# Fitting a Minibinder to a Demethylase Surface

How does a small helical protein grip a surface where oily side chains, charged groups and exposed backbone lie side by side? This site on the target, a demethylase, poses that problem: covering nonpolar atoms is generally favorable, but polar atoms that lose their water need new partners.

Target sequence: MANIKDNKKGFKVIQISRKELVEELGQYGAIGICDYCNETASTGYYIAVLNQWFCPKCYQEWYHRATYYPEDAKVENRNFEFYKNIFGL

Starting minibinder, 91 residues: NSLEERLEEILRILYEGREIREKSDSDEAVEEAEALFQEAKALVKDFVPVLSKMGEPYRNYAMRLAKALGAETITQAIARVIDVLENVRRQ

Backbone model:
Amino acid sequence: MANIKDNKKGFKVIQISRKELVEELGQYGAIGICDYCNETASTGYYIAVLNQWFCPKCYQEWYHRATYYPEDAKVENRNFEFYKNIFGL
Amino acid sequence: NSLEERLEEILRILYEGREIREKSDSDEAVEEAEALFQEAKALVKDFVPVLSKMGEPYRNYAMRLAKALGAETITQAIARVIDVLENVRRQ
């Protein structure tokens, strides 16, 4: 079940299982491959600021090094709202 | 090495653009950062075909690096170039 993932850095993140990703976006080629490591994952995190879906390991590694930049907010919010609507959130 | 040095140069340009925007929202800062963003993309665009012709693993690196051409923000481009650089360093 897709759900919004809270975090202390303020990033807009949606937890999306591979099953949900394929069900909603499979017709557009989504197959549940992490956009960072290219490995399959049963669950992952859509990171709106990057417009990418990462497996849990790559998400945690990215999150630890990431800094939030206010200039990204417009693109992040657009991406976040788009995918929120797709997954009924 | 030459591949790592090229990726590091692309990142330096992207970091410079992001730093400009961290310090200012003026029209001049926006234009300067955008110019640096497009300069970095131009370097990627020129480098991808070079890597594509070198066979594996360089063809894989080219495919990953090409994702930076679709970046809408400097932040996205940085993340995508870092992905490639980290893979290069692991080899």

All structures and binding effects here come from computation rather than measurement. Each mutant is made from the best design so far, the incumbent, and compared with it.

## The loop and its flanking helices

Q: What does R18I+T73H do to the starting design?

A: Predicted affinity is far lower. In the incumbent, binder Arg18 rests against target Tyr69, and Thr73, in the binder's loop, against target Val75. The mutant cannot be placed reliably on the target, so neither swap can be singled out. Both are dropped.

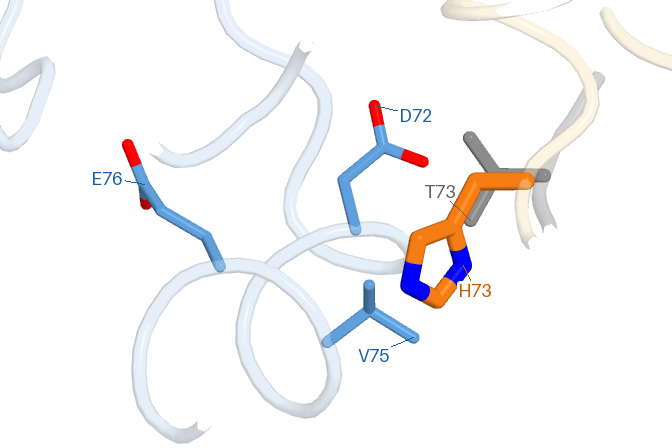
T73H, overlaid on the incumbent's pose, with the old side chain gray, the new one orange, and target Asp72, Val75 and Glu76 blue. In every panel, a dashed line is a polar contact in that particular model; the text goes by what most predictions agree on, which may be fewer bonds.

Q: How does T73S fare alone?

A: The modelled interaction gets much weaker, with no dependable binding arrangement. Serine keeps threonine's hydroxyl but lacks its methyl group, which suggests that the methyl helps cover target Val75 or shape the loop. Thr73 stays.

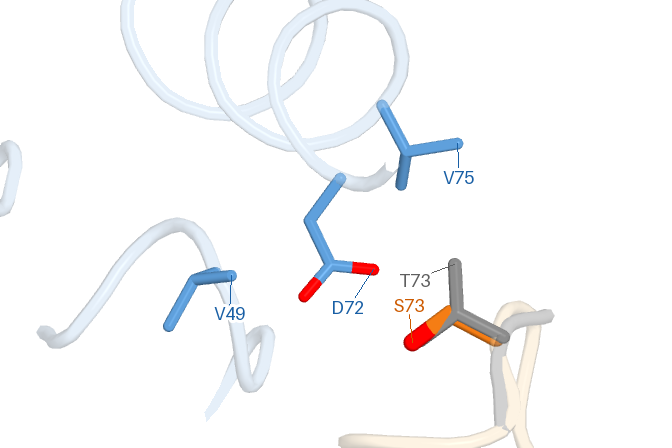
T73S on the incumbent's pose, beside target Val49, Asp72 and Val75.

Q: What happens when E72M+E86M replaces two acids?

A: Predicted affinity is much lower, and the pair is discarded. Binder Glu72, in the loop, lies against target Val75 and forms a salt bridge with Arg78, while binder Glu86, on helix 4, hydrogen-bonds to target Tyr36. Methionine is a poor substitute in either polar role, but the mutant's position is too uncertain to show which loss matters.

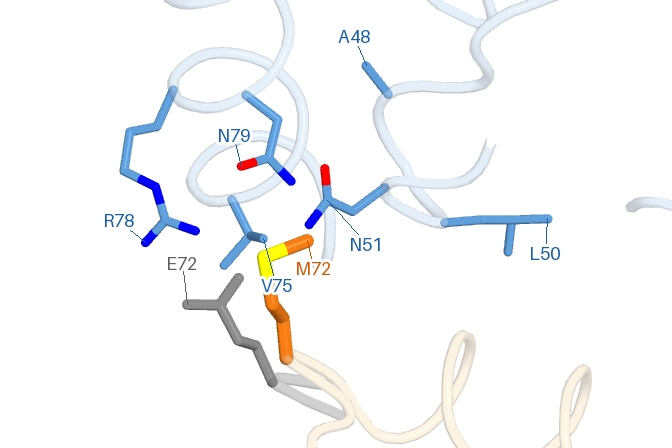
E72M on the incumbent's pose, among target Ala48, Leu50, Asn51, Val75, Arg78 and Asn79.

Q: What about T75S+Q76H, early in helix 4?

A: The modelled interaction becomes far weaker, and no trustworthy complex emerges. Binder Thr75 touches and hydrogen-bonds to target Asp72; binder Gln76 bonds to the backbone of target Val49 and leans on Leu50. Serine offers less surface, and histidine may not reproduce glutamine's reach, though their effects are not separated. Neither is kept.

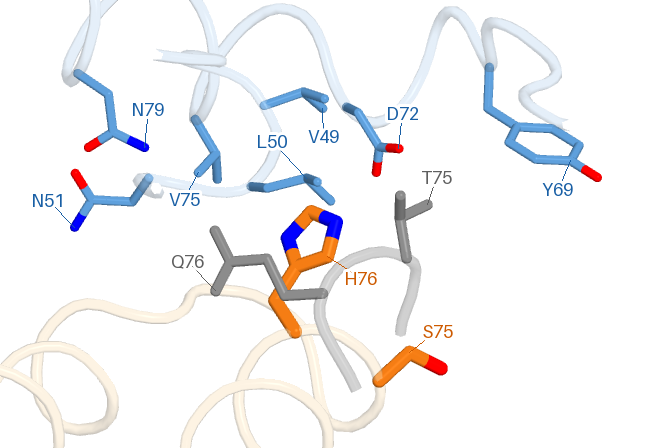
T75S+Q76H with target Val49, Leu50, Asn51, Tyr69, Asp72, Val75 and Asn79.

Q: How do the aromatic swaps R18Y+T73F compare?

A: They give far lower predicted affinity. Rings could in principle extend the original contacts with target Tyr69 and Val75, yet the mutant finds no convincing placement. Phenylalanine may crowd the loop, although the helix 1 swap could also contribute. The starting design remains the incumbent.

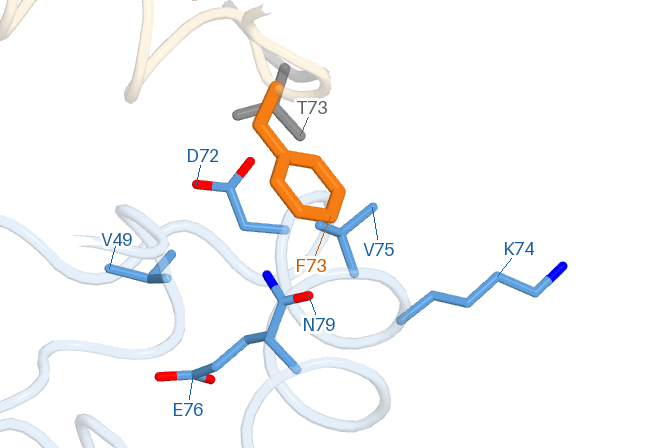
T73F on the incumbent's pose, near target Val49, Asp72, Lys74, Val75, Glu76 and Asn79.

## Along helix 4

Q: What follows from R80V+D83L?

A: Predicted affinity is higher, making this mutant the incumbent. Binder Arg80 gives up a hydrogen bond to the backbone of target Leu50, and its valine replacement only grazes target Gln52. Binder Leu83 sits against target Tyr36, as the aspartate does, and binder Arg64 gains a bond to the backbone of target Asp35. Removing a charge beside the ring may help, but the credit belongs to the pair.

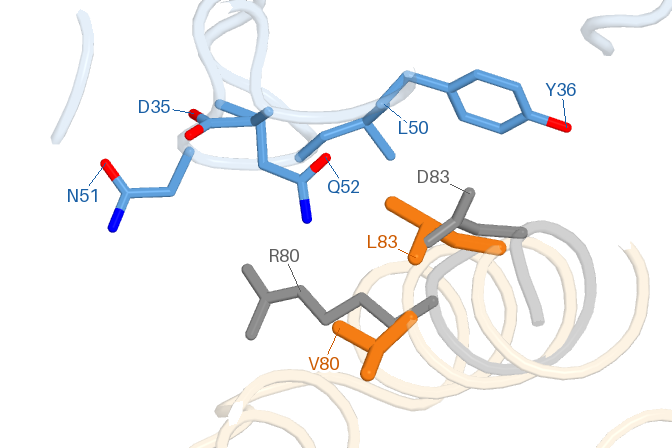
R80V+D83L with target Asp35, Tyr36, Leu50, Asn51 and Gln52.

Q: Where does E72L+N87V lead?

A: To a much weaker modelled interaction, with no reliable docking geometry. Leucine cannot keep binder Glu72's salt bridge to target Arg78. Binder Asn87 has no consistent target contact at this stage, which points suspicion toward the loop swap without proving it responsible. Both are dropped.

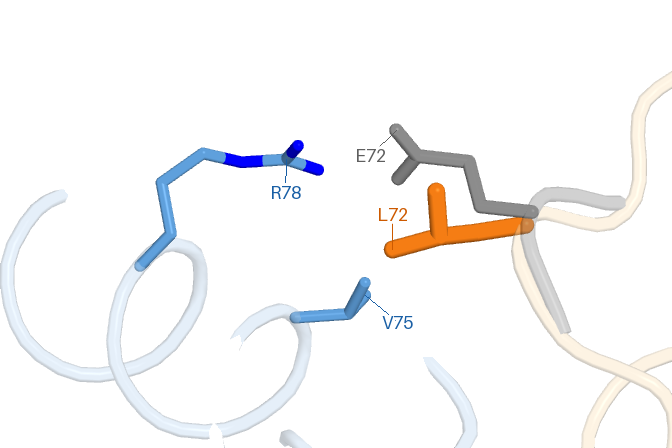
E72L on the incumbent's pose, next to target Val75 and Arg78.

Q: What does a hydroxyl do in A79S?

A: Predicted affinity is about the same. Binder Ala79 brushes target Leu50, whereas serine hydrogen-bonds to target Gln52. The new bond perhaps only repays the cost of taking both groups out of water. Alanine stays.

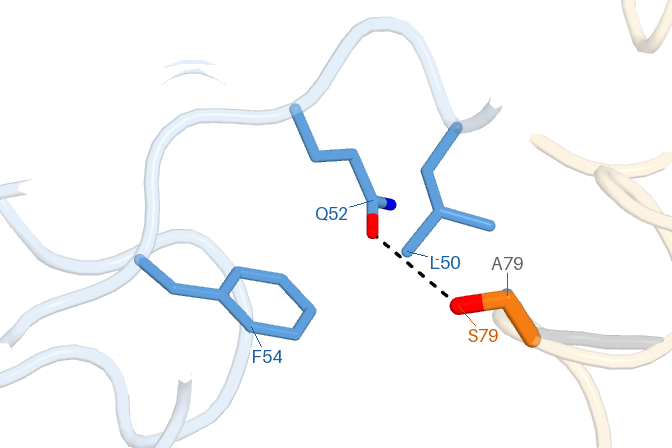
A79S beside target Leu50, Gln52 and Phe54.

## Around target Tyr36 and Tyr69

Q: What is the effect of R64Y, on helix 3?

A: The modelled interaction gets far weaker, so arginine is retained. Binder Arg64 hydrogen-bonds to the backbone of target Asp35 and Tyr36; tyrosine instead lies against Tyr36 and Asn38. Elsewhere, binder Glu22 loses a hydrogen bond to target Tyr69. A ring apparently cannot replace arginine's spread of donors, which suits exposed backbone carbonyls.

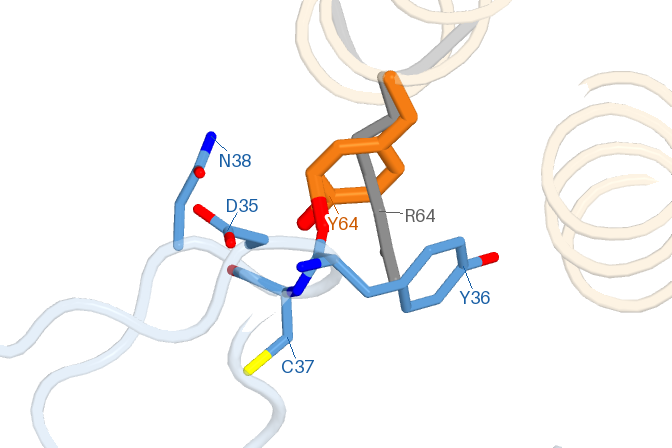
R64Y, with the old binder overlaid on the new pose, near target Asp35, Tyr36, Cys37 and Asn38.

Q: And E22H, on helix 1?

A: Predicted affinity is higher, and the swap is carried forward. Binder Glu22 touches and hydrogen-bonds to target Tyr69. Histidine stays against that ring but also contacts target Glu71, moving its hydrogen bond there. The likely advantage is that an acid near another acid gives way to a possible donor.

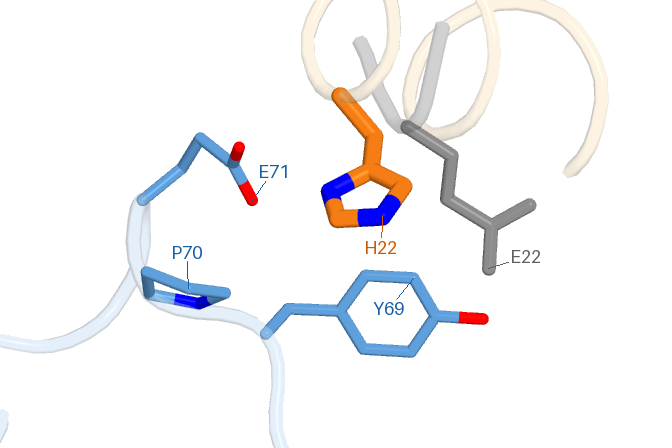
E22H with target Tyr69, Pro70 and Glu71.

Q: What happens when L83G removes a side chain from helix 4?

A: The modelled interaction gets stronger, and Gly83 joins the incumbent. Unlike leucine, glycine hardly reaches target Tyr36, but binder Ile82 and Glu86 now settle against the ring, with Glu86 losing its hydrogen bond to it. Binder Gln76 also gains contact with target Asn51. Although glycine usually destabilizes helices, here it seems to make room for its neighbors to approach.

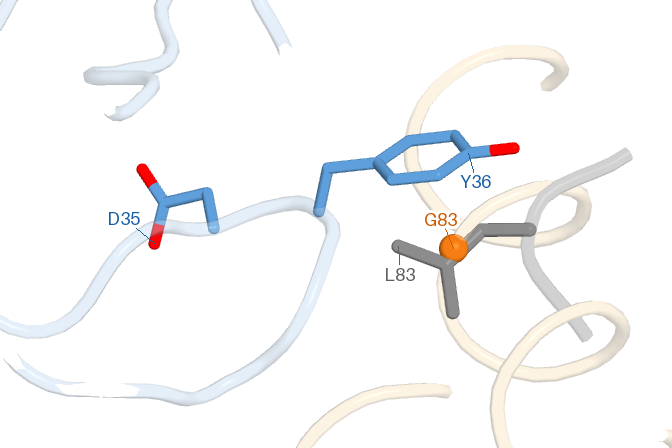
L83G beside target Asp35 and Tyr36.

## Helix 2, the loop and the rim

Q: Does V44I, on helix 2, change anything?

A: Predicted affinity is essentially unchanged. Neither valine nor the larger isoleucine makes a lasting contact with the target, consistent with a position outside the interface. Val44 stays.

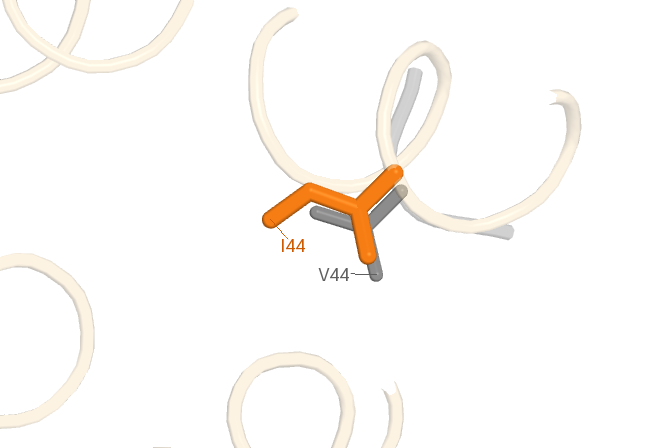
V44I, with no target residue near enough to draw.

Q: What comes of T73R+R90I?

A: A far weaker modelled interaction, and no credible placement. The swaps replace binder Thr73, against target Val75, and helix 4's Arg90, which skims target Cys37 and Glu39. A long, charged side chain may fit the loop position poorly, but the effects cannot be separated. Neither swap is kept.

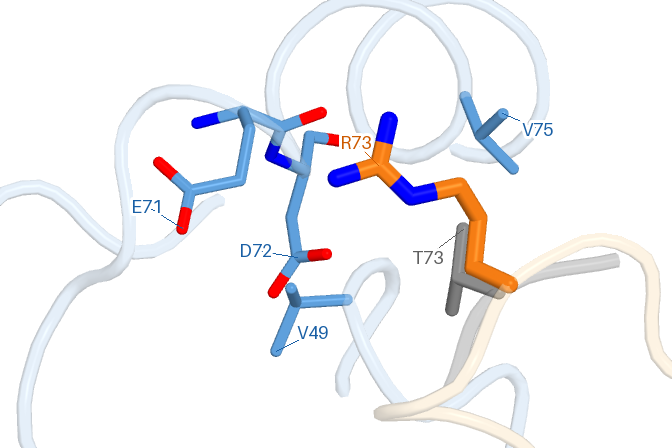
T73R on the incumbent's pose, among target Val49, Glu71, Asp72 and Val75.

Q: How does the loop respond to E72Q?

A: Predicted affinity holds roughly level, and Glu72 remains. Glutamine preserves the contact with target Val75 and trades the salt bridge to Arg78 for a hydrogen bond to Asn79. The charge thus looks dispensable when another polar contact replaces it, something the earlier methionine and leucine are ill equipped to offer.

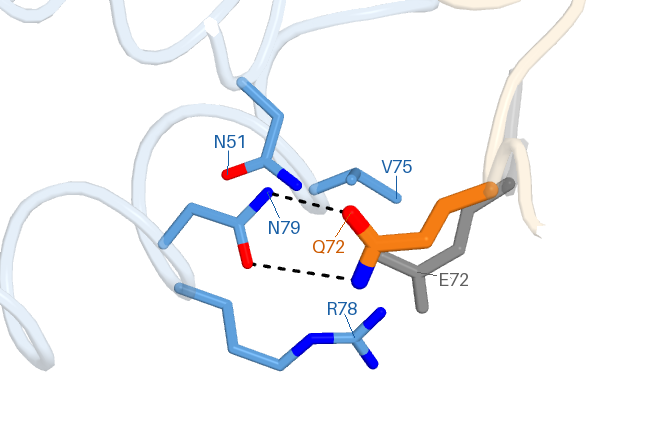
E72Q with target Asn51, Val75, Arg78 and Asn79.

Q: What does K67R do on helix 3?

A: The modelled interaction is about as strong as before. Binder Lys67 scarcely meets target Asp35, while arginine forms a salt bridge with it. Competition from water may explain why the bridge brings no clear gain. Lysine is retained.

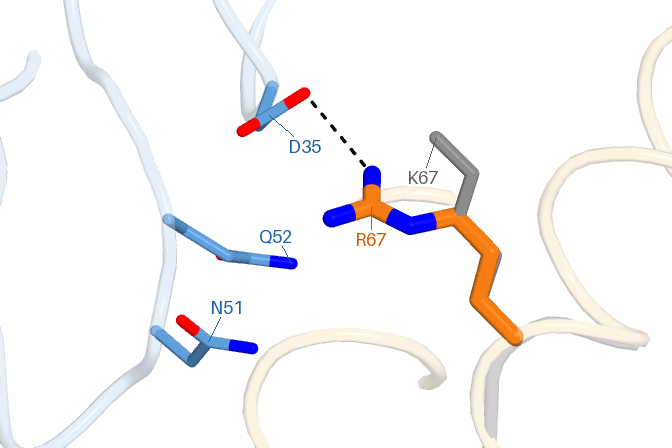
K67R near target Asp35, Asn51 and Gln52.

## The target's tyrosines and Val75

Q: What if I82V+E86D shortens two helix 4 side chains?

A: Predicted affinity hardly moves. Both replacements still lie against target Tyr36, as the longer originals do, so this contact appears to tolerate modest trimming. The incumbent stands.

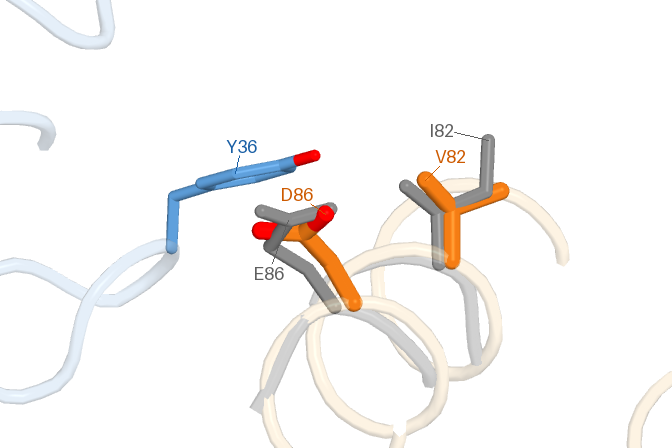
I82V+E86D beside target Tyr36.

Q: How does T73L fare in the loop?

A: The modelled interaction gets weaker, and Thr73 stays. Leucine keeps the contact with target Val75 and adds Asp72, while binder Lys67 gains a bond to the backbone of target Asp35. However, binder Thr75, Gln76 and Ile82 lose their packing against target Asp72, Asn51 and Tyr36, respectively. With the smaller serine also unfavorable, this position seems to need threonine's particular size and branching.

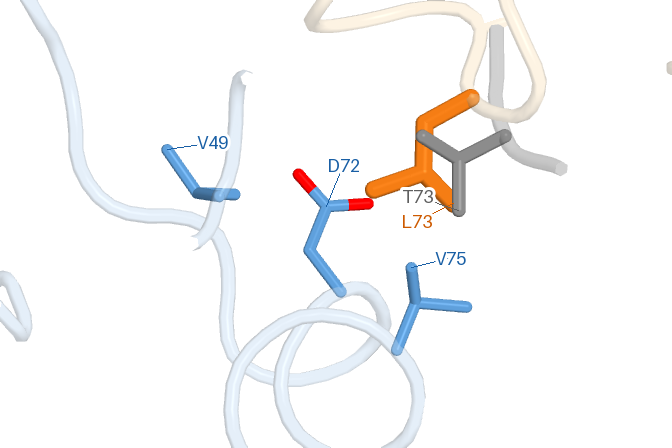
T73L with target Val49, Asp72 and Val75.

Q: What is the result of H22M+E86L?

A: Predicted affinity is much lower, and both swaps are dropped. Methionine still meets target Tyr69 but loses histidine's contact and hydrogen bond with Glu71. Leucine, like glutamate, rests on target Tyr36, while binder Gln76 slips away from target Asn51. Losing Glu71 is a plausible cause, though neither swap is tested alone.

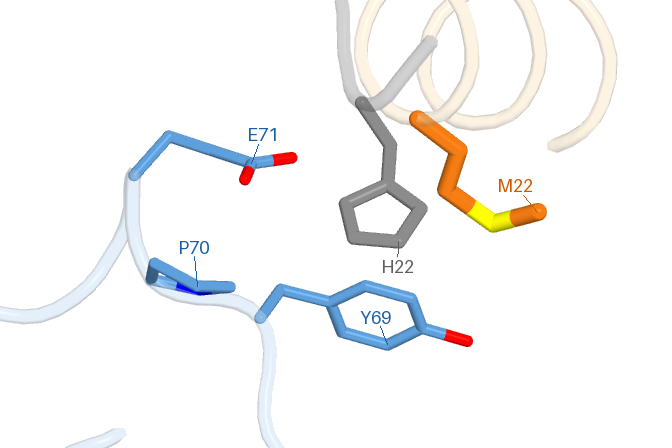
H22M beside target Tyr69, Pro70 and Glu71.

Q: How does I82E+E86H compare?

A: The modelled interaction gets stronger, and both swaps are kept. Binder Glu82 only brushes target Tyr36 and Arg65, giving up isoleucine's closer contact with the ring, while binder His86 covers Tyr36 and extends to Cys37. Binder Asn87 shifts its hydrogen bond from the backbone of target Tyr36 to that of Cys37. Histidine's flat ring may suit this patch, but its contribution is not isolated.

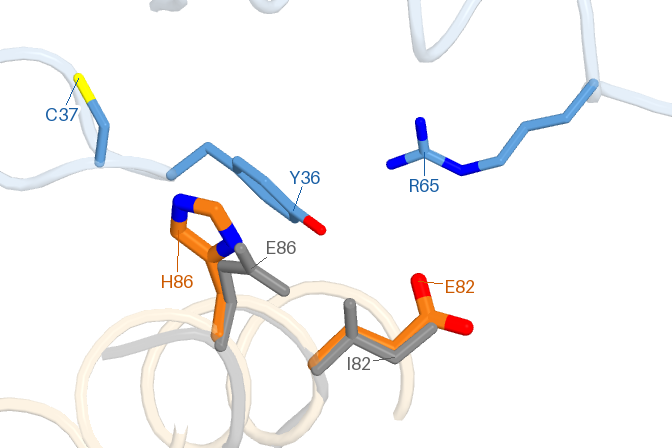
I82E+E86H with target Tyr36, Cys37 and Arg65.

## The whole interface

The best design overall carries E22H+R80V+I82E+D83G+E86H relative to the start. Its predicted affinity is far higher, and its interface is modelled with confidence.

Final sequence: NSLEERLEEILRILYEGREIRHKSDSDEAVEEAEALFQEAKALVKDFVPVLSKMGEPYRNYAMRLAKALGAETITQAIAVVEGVLHNVRRQ

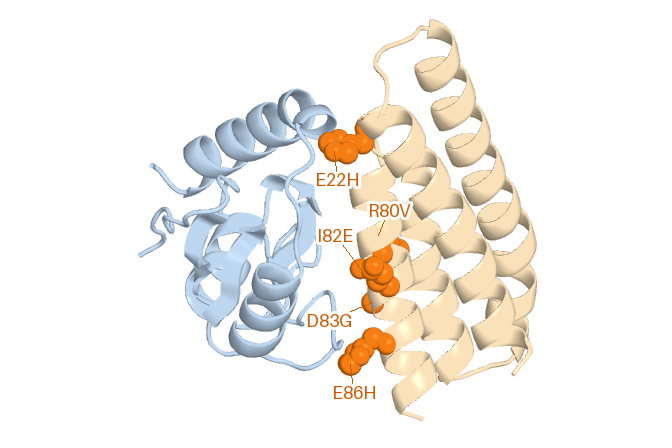
The final complex, with the target pale blue, the binder pale orange and side chains that differ from the start as orange spheres.

What does this target want from a binder? Along the target loop from Asp35 to Glu39, the predictions favor hydrogen-bond donors facing exposed backbone. Binder Arg64 has the clearest support; in the final model, binder Asn87 and Arg90 also bond to the backbone of target Cys37, and Arg90 pairs with target Glu39. Beside target Tyr36, they favor glycine at binder position 83, together with the Glu82 and His86 pair.

Near target Tyr69 and Glu71, the predictions favor a side chain that can both pack and hydrogen-bond, as binder His22 does. Against target Val75, they favor compact, branched Thr73 and a polar glutamate or glutamine at binder position 72. Binder Thr75 and Gln76, tested only together, appear worth keeping for their bonds to target Asp72 and the Val49 backbone.

The predictions disfavor shrinking or enlarging binder Thr73 and replacing Arg64 with tyrosine. Nonpolar swaps at binder positions 18, 22, 72 and 86 also warrant caution, although that evidence comes only from paired swaps. An extra hydrogen bond or salt bridge does not by itself raise predicted affinity, so each swap is best judged by how the surrounding interface responds.